The target is the Activator of Hsp90 ATPase homologue 1/2-like C-terminal domain-containing protein from Alkalihalobacillus.

Target sequence: MKPYEYSIYIATTPESLWDALTSGELTRNYFFGMKVESDWEEGSKVAFIRKNGEVDVEGEVVLAKPYEELTFTWDHPDVEREEPSVVTYKMKKLAEVVKLTVVHDNVVADDYCDEEDTFRGLNNGWPAILSNLKSYLETGNVLSPMNS

Starting nanobody, numbered sequentially rather than by an antibody scheme: QVQLVESGGGSVQAGGSLRLSCAASGNTLWILATGWFRQAPGKEREGVAALRWGAGTTYYADSVKGRFTVSLDNAKNTVYLQMNSLKPEDTALYYCAAILGFGPVPKFKEGMYDYWGQGTQVTVSA

Folding the sequences together gives this model.
Amino acid sequence: MKPYEYSIYIATTPESLWDALTSGELTRNYFFGMKVESDWEEGSKVAFIRKNGEVDVEGEVVLAKPYEELTFTWDHPDVEREEPSVVTYKMKKLAEVVKLTVVHDNVVADDYCDEEDTFRGLNNGWPAILSNLKSYLETGNVLSPMNS
Amino acid sequence: QVQLVESGGGSVQAGGSLRLSCAASGNTLWILATGWFRQAPGKEREGVAALRWGAGTTYYADSVKGRFTVSLDNAKNTVYLQMNSLKPEDTALYYCAAILGFGPVPKFKEGMYDYWGQGTQVTVSA
Repeated sequence: MKPYEYSIYIATTPESLWDALTSGELTRNYFFGMKVESDWEEGSKVAFIRKNGEVDVEGEVVLAKPYEELTFTWDHPDVEREEPSVVTYKMKKLAEVVKLTVVHDNVVADDYCDEEDTFRGLNNGWPAILSNLKSYLETGNVLSPMNS
Repeated sequence: QVQLVESGGGSVQAGGSLRLSCAASGNTLWILATGWFRQAPGKEREGVAALRWGAGTTYYADSVKGRFTVSLDNAKNTVYLQMNSLKPEDTALYYCAAILGFGPVPKFKEGMYDYWGQGTQVTVSA
């Protein structure tokens, strides 16, 4: 199955974007309230932790090139899956903006939702998360309907 | 925020049927799944049935397979639990719960469900 890919442009610096992607104190503001935890070294564990302390996503860092590229595996502890999926954040500075590309590879059909006008499935969820991230970095505020 | 309101509980003789409703309001576009859980007196709460919104995939506990059916009315944001061939062992306080997000459904892992109704009582007499 083809990787999912989505790009946005954010008025920020690569350093600020990297911090927003890797700091749990920042991710909790735009990423469904989840805090990411990792040492962000190749081989390190990654966890996205819900407000109630439950681990929603866990994985392992595959590649870490600060301010440029970050790749980690993406698995849900309570869901059986043959292989974890893989998330890559690619960052490219273009003048006064950073292009952020999210690539979600090794995905299956069940990861998607065909329903319109919803936030369900990675195809609707990533744009929502990234829209929140863009608003957060550019204005300090997230989008109201997604800040639950 | 999602609010969940159960209805449809009551008393019935063994072999009878009831239909429970779970009406959702609030941020319903984010609901990934609705689960039905039940707690009998003196027992731990257990998962009964779950439904993934959108695709409509359903999951059932072994004890209710073939007797219970979960379904969704998208227009009303309401999930139903049709309970047929009820047994005294089905007597419990029934809760609906919802998980928000875009990932896969964790079936009956209670800790993954963010929002809970107050419950509706089902009593099945012999």

Every structure and every effect on binding described here is computed, not measured.

## Variant 1: L32N

With L32N in CDR1, predicted affinity rises over the starting design. Neither leucine nor asparagine makes a steady target contact here, so the contacts do not explain the gain. The variant becomes the reference, the best design so far, on which the next substitutions are made.

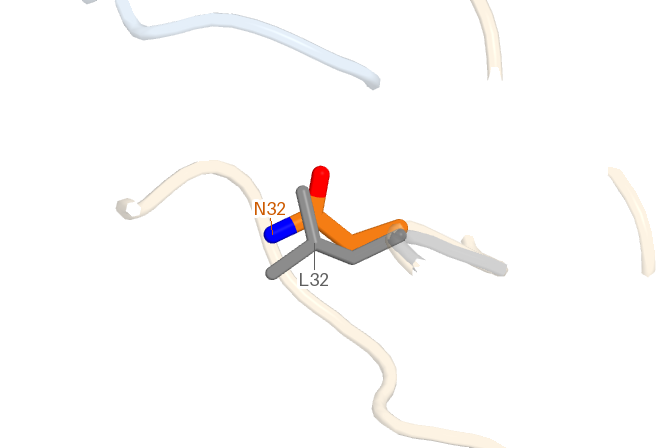
L32N, with the old side chain gray and the new one orange; target residues, blue in close-ups, are too distant to be drawn. Here and below, any dashes link polar atoms that lie close in one sampled model; the description keeps to bonds found in a majority of the models.

## Variant 2: L29P, I99E, L100V

Together, L29P in CDR1 and I99E and L100V in CDR3 are expected to enhance affinity. Binder Pro29 still rests against target Phe119 but, having no backbone NH, lacks leucine's backbone hydrogen bonds to that residue and Thr118. Where binder Ile99 had no steady partner, Glu99 forms a salt bridge with target Arg50, although it lies near the like charge of target Asp56. Binder Leu100 only grazed target Ser148, whereas Val100 fits against target Phe32 and Asn147 and bonds to Arg50 through its backbone.

Elsewhere, binder Trp30 and Phe102 reach target Ser144 and Trp74, respectively, and binder Thr28 loses its backbone bond to target Arg120. No single substitution can take the credit, and all three enter the reference.

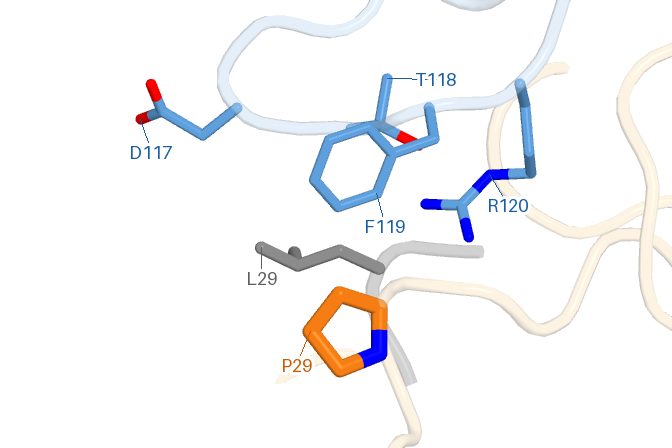
L29P beside target Asp117, Thr118, Phe119 and Arg120.

## Variant 3: P29L, T57S, V100G

Combining P29L, T57S and V100G makes predicted affinity fall. Binder Leu29 keeps the contact with target Phe119, and Ser57 in CDR2 merely brushes target Asp110. Binder Gly100 retains the backbone bond to target Arg50 but has no side chain to lay against Phe32 and Asn147. Contacts of binder Trp30, Lys109 and Tyr115 also lapse. Lost valine packing is a plausible cause, though it is not isolated. The reference stands.

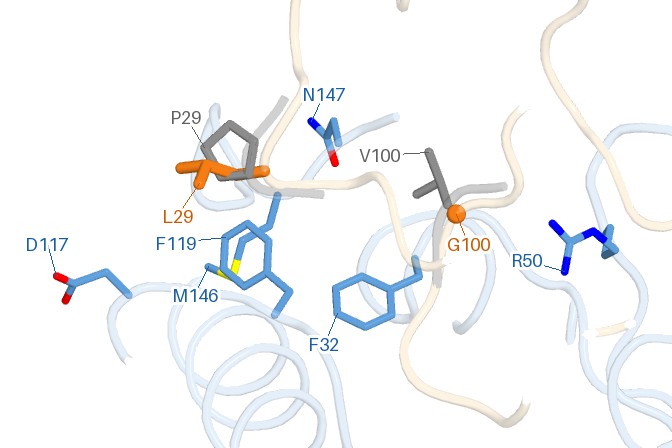
V100G and P29L with target Phe32, Arg50, Phe119, Met146 and Asn147.

## Variant 4: T28D, F102T, G111R

The set of T28D in CDR1 and F102T and G111R in CDR3 is predicted to be very harmful. The binder can no longer be placed reliably, so its new contacts are unknown. In the reference, binder Phe102 sits among target Phe32, Trp74, Arg120, Gly121, Leu122, Gly125 and Ile129, a largely nonpolar pocket that a small, polar threonine would probably fill poorly. Binder Thr28 skims target Arg120 and binder Gly111 bonds through its backbone to target Asn52, so those substitutions may also contribute. None is kept.

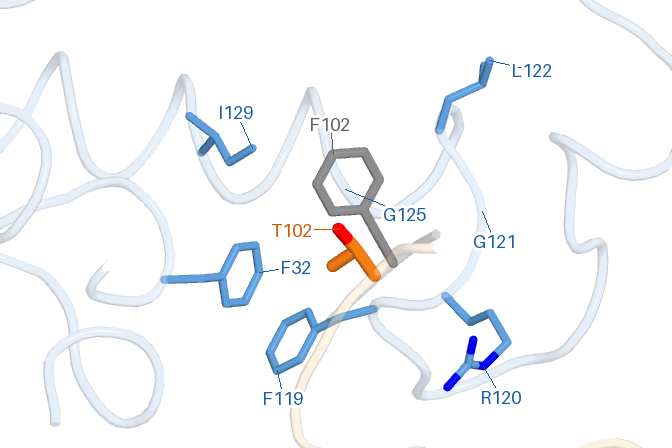
F102T with target Phe32, Phe119, Arg120, Gly121, Leu122, Gly125 and Ile129.

## Variant 5: P29L, V100G, P104G

When P29L and V100G are joined by P104G in CDR3, predicted affinity falls sharply. Binder Leu29 recovers its backbone bonds to target Thr118 and Phe119, but binder Gly100 again leaves target Phe32 and Asn147 uncovered. Binder Gly104 trades proline's packing against target His76 and Val79 for a backbone bond to His76. Binder Phe102 gains target Trp126 while losing its Arg120 contact and its backbone bond to Gly121. Two added glycines may make CDR3 too flexible as well as removing packing surface. The reference is unchanged.

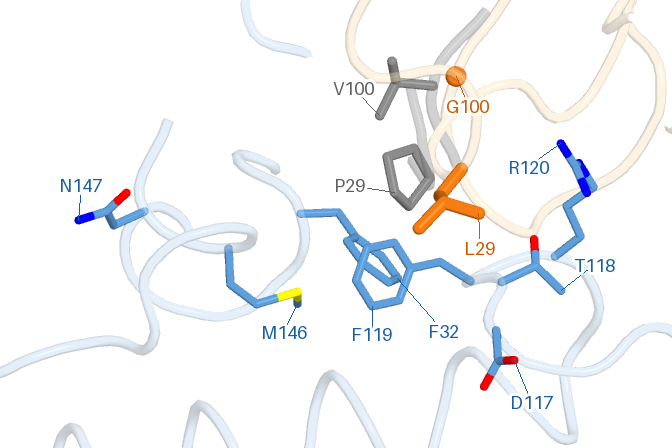
P29L and V100G with target Phe32, Thr118, Phe119, Arg120 and Asn147.

## Variant 6: K109H

K109H in CDR3 is predicted to be harmless, with no clear gain. Binder Lys109 forms salt bridges with target Glu54 and Asp78, and histidine lies against and hydrogen-bonds to the same pair. Binder Val100 loses its backbone bond to target Arg50. A hydrogen-bond donor appears to serve this acidic patch about as well as a full positive charge. The reference keeps Lys109.

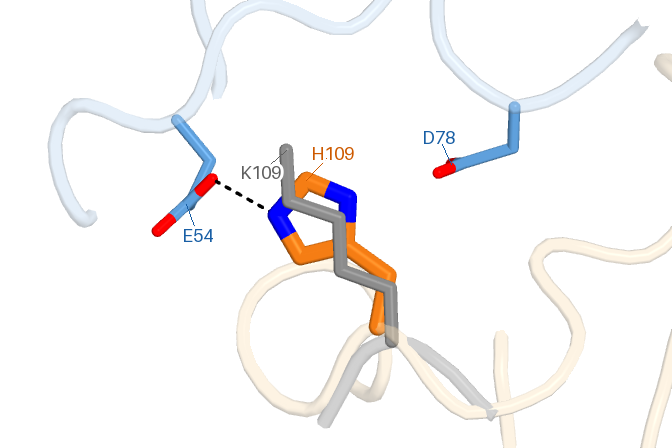
K109H beside target Glu54 and Asp78.

## Variant 7: P104G

On its own, P104G is expected to reduce affinity. The ring of binder Pro104 nestles against target His76 and Val79, while glycine hardly reaches His76. Binder Val100 also loses target Phe32 and Arg50, and binder Trp30 loses target Ser144, although CDR1 gains backbone bonds. Proline probably supplies both contact surface and a constraint on the loop's shape. It stays in the reference.

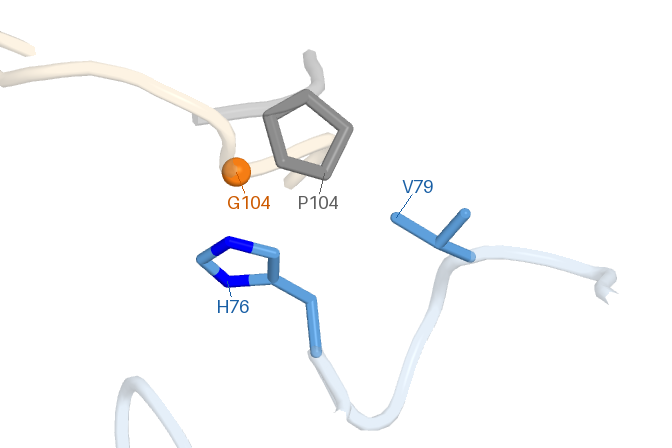
P104G beside target His76 and Val79.

## Variant 8: N32D

After N32D in CDR1, predicted affinity falls steeply. Binder Asn32 has only a glancing contact with target Arg120, and aspartate is similarly marginal against Arg120 and Gly121, forming no salt bridge. Binder Val100 loses target Phe32, Arg50 and Asn147, while binder Pro29 and Phe102 gain contacts. The local contacts do not explain so large an effect; the charge may disturb how the loops sit together. Asn32 is retained.

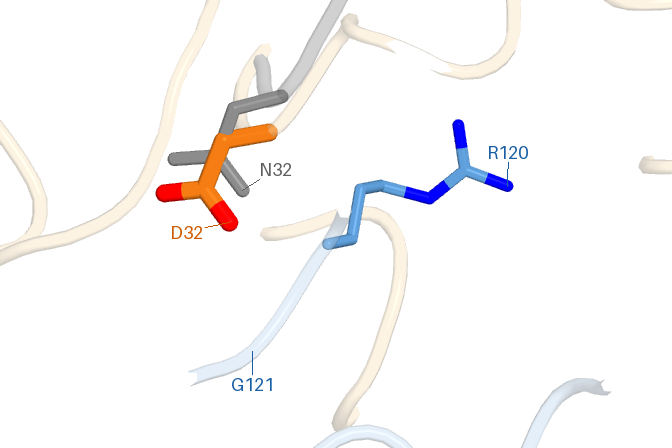
N32D near target Arg120 and Gly121.

## Variant 9: W30Y

W30Y in CDR1 is predicted to be helpful. Binder Trp30 lay against target Phe32, Phe119, Ala128, Ser144 and Met146. Tyrosine gives up Ala128, preserves the packing with the phenylalanines and methionine, and hydrogen-bonds to Ser144. Binder Phe102 also reaches target Phe31. A smaller aromatic ring with a polar tip seems well suited to this hydrophobic patch bordered by serine. Tyr30 joins the reference.

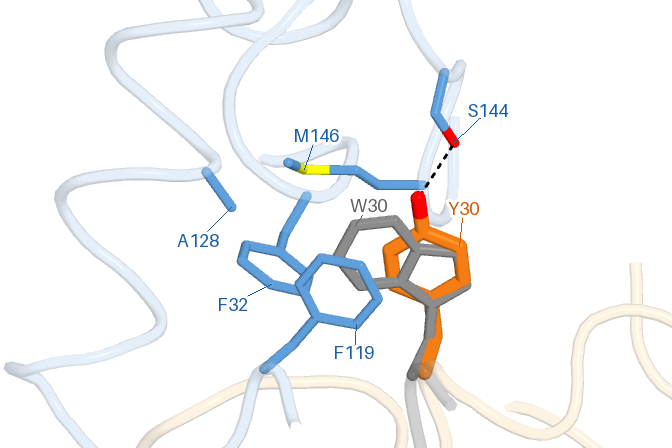
W30Y among target Phe32, Phe119, Ala128, Ser144 and Met146.

## Variant 10: N32D

Repeated alongside binder Tyr30, N32D is expected to reduce affinity greatly. Binder Asn32 now leans on target Arg120, whereas aspartate only grazes Gly121. CDR1 gains backbone bonds, but binder Trp53 and Ala55 lose theirs to target Arg120 and Glu115, and binder Val100 leaves target Asn147. The same result in two backgrounds suggests that negative charge is poorly tolerated here, even beside an arginine. The reference keeps Asn32.

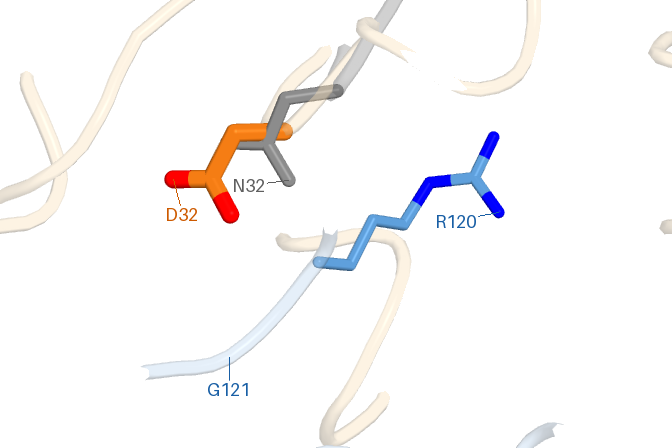
N32D in the Tyr30 binder, with target Arg120 and Gly121.

## Variant 11: N27Q, G101T, Y115Q

With N27Q in CDR1 and G101T and Y115Q in CDR3, predicted affinity falls. Binder Gln27 loses a faint contact with target Met146, and binder Gln115 lacks tyrosine's hydrogen bond to target Asn147. Binder Thr101 skims target Phe32, as glycine did, and adds only light contacts with Arg50 and Asp56. Its neighbour Val100 loses target Phe32 and Arg50. Crowding in CDR3 or the missing tyrosine bond could be responsible. None of the three is carried forward.

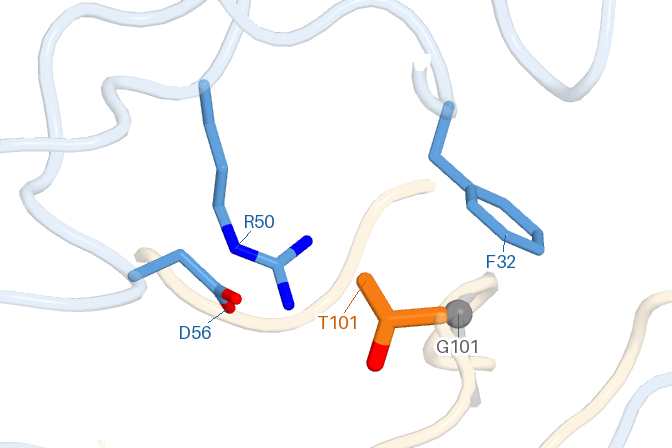
G101T near target Phe32, Arg50 and Asp56.

## Variant 12: A55Y, V100M, F102H

A55Y in CDR2, combined with V100M and F102H, is predicted to be strongly harmful. The binder shifts on the target. Its His102 keeps target Phe32 but leaves the rest of the pocket for Met34 and hydrogen bonding with Asp56. Binder Met100 only brushes target Arg50 and Ser148, losing valine's packing. Binder Tyr55 exchanges alanine's backbone bond to target Glu115 for contacts with target Tyr112, Cys113 and Gly121. The new contacts apparently cannot compensate for the vacated pocket, though the three effects cannot be separated. The reference stands.

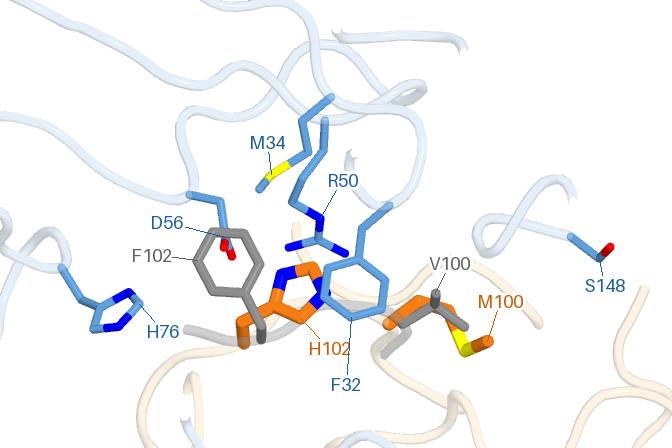
F102H and V100M, with the old binder laid onto the new pose, near target Phe32, Met34, Arg50, Asp56, His76 and Ser148.

## Variant 13: E99L

E99L is expected to reduce affinity. Leucine removes the like-charge pairing of binder Glu99 with target Asp56, but also the salt bridge to target Arg50, which it scarcely reaches. Binder Asn32, Trp53 and Ala55 lose contacts, while binder Pro29 gains backbone bonds and binder Arg52 pairs with target Asp110. The Arg50 bridge seems to be worth more than the nearby repulsion costs. Glu99 remains.

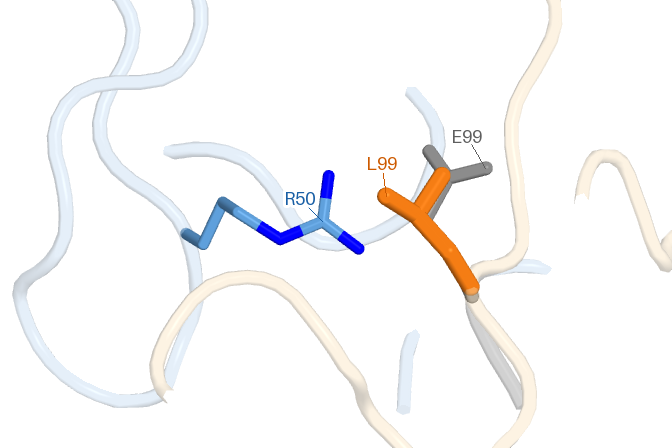
E99L beside target Arg50.

## Variant 14: G111N

For G111N in CDR3, predicted affinity falls. Binder Asn111 keeps the backbone bond to target Asn52 and adds contact with target Glu54, so the contacts do not account for the decline. Glycine may allow a backbone shape that asparagine adopts less easily. The reference keeps Gly111.

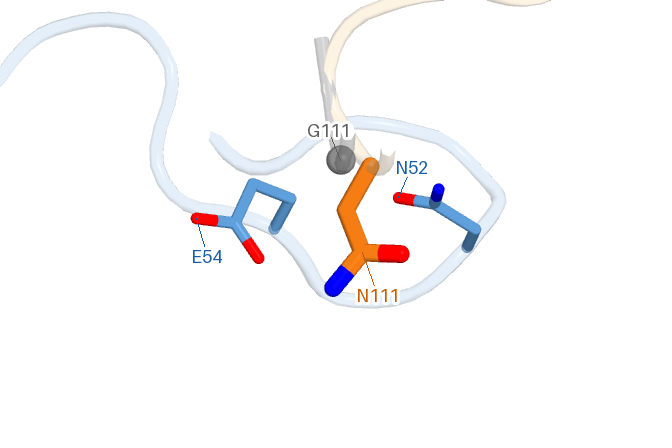
G111N beside target Asn52 and Glu54.

## Variant 15: P29E

P29E in CDR1 is predicted to be harmful. Binder Pro29 sat against target Phe119, while glutamate makes only passing contact with Thr118, Phe119 and Arg120. Binder Tyr30 loses its bond to target Ser144, and binder Asn32 and Trp53 lose contacts with target Arg120. A flexible, charged side chain is probably a poor partner for the aromatic ring. Pro29 is retained.

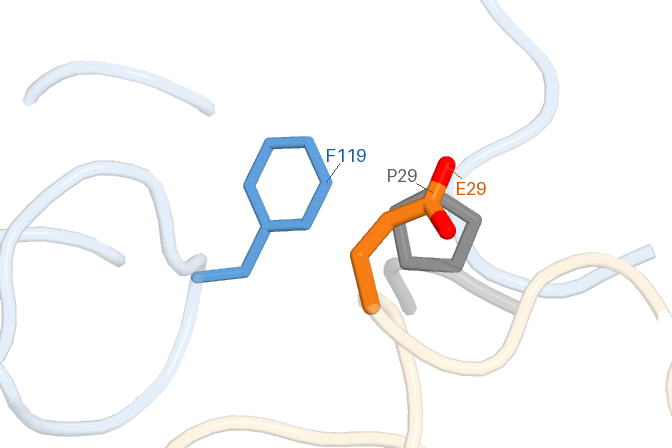
P29E beside target Phe119.

## The resulting design

Variant 9 is the best overall, carrying L29P, W30Y, L32N, I99E and L100V. Its predicted affinity is far above that of the start, and its interface is modelled with confidence.

Final sequence: QVQLVESGGGSVQAGGSLRLSCAASGNTPYINATGWFRQAPGKEREGVAALRWGAGTTYYADSVKGRFTVSLDNAKNTVYLQMNSLKPEDTALYYCAAEVGFGPVPKFKEGMYDYWGQGTQVTVSA

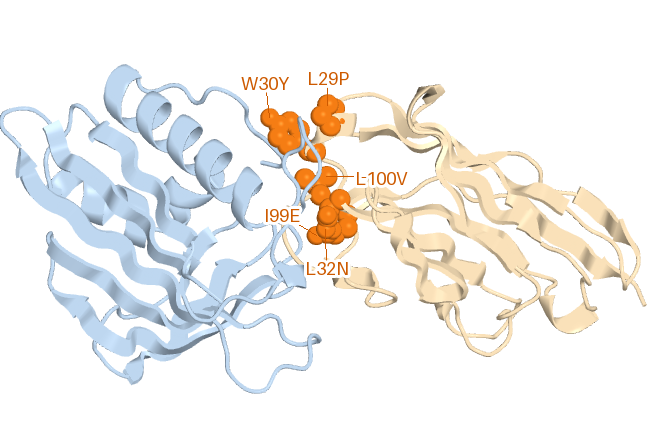
The whole final complex, with the target pale blue, the binder pale orange and the side chains that differ from the start as orange spheres.

## What the target wants

The predictions favor a nonpolar core centred on binder Phe102, in the pocket lined by target Phe31, Phe32, Trp74, Leu122 and Ile129, with compact binder Val100 alongside. Both positions change only in combinations, so their individual importance is inferred. Single substitutions support binder Tyr30, an aromatic that also bonds to target Ser144, and the rigid rings of binder Pro29, against target Phe119, and binder Pro104, against target His76 and Val79.

Around this core, they favor an acid at binder position 99 facing target Arg50, and lysine or histidine at binder position 109 facing target Glu54 and Asp78. The binder also fares best with neutral Asn32 and with Gly111. The predictions argue against acids at binder positions 29 and especially 32, against glycine in place of CDR3 packing residues and, less certainly, against smaller or more polar replacements for Phe102.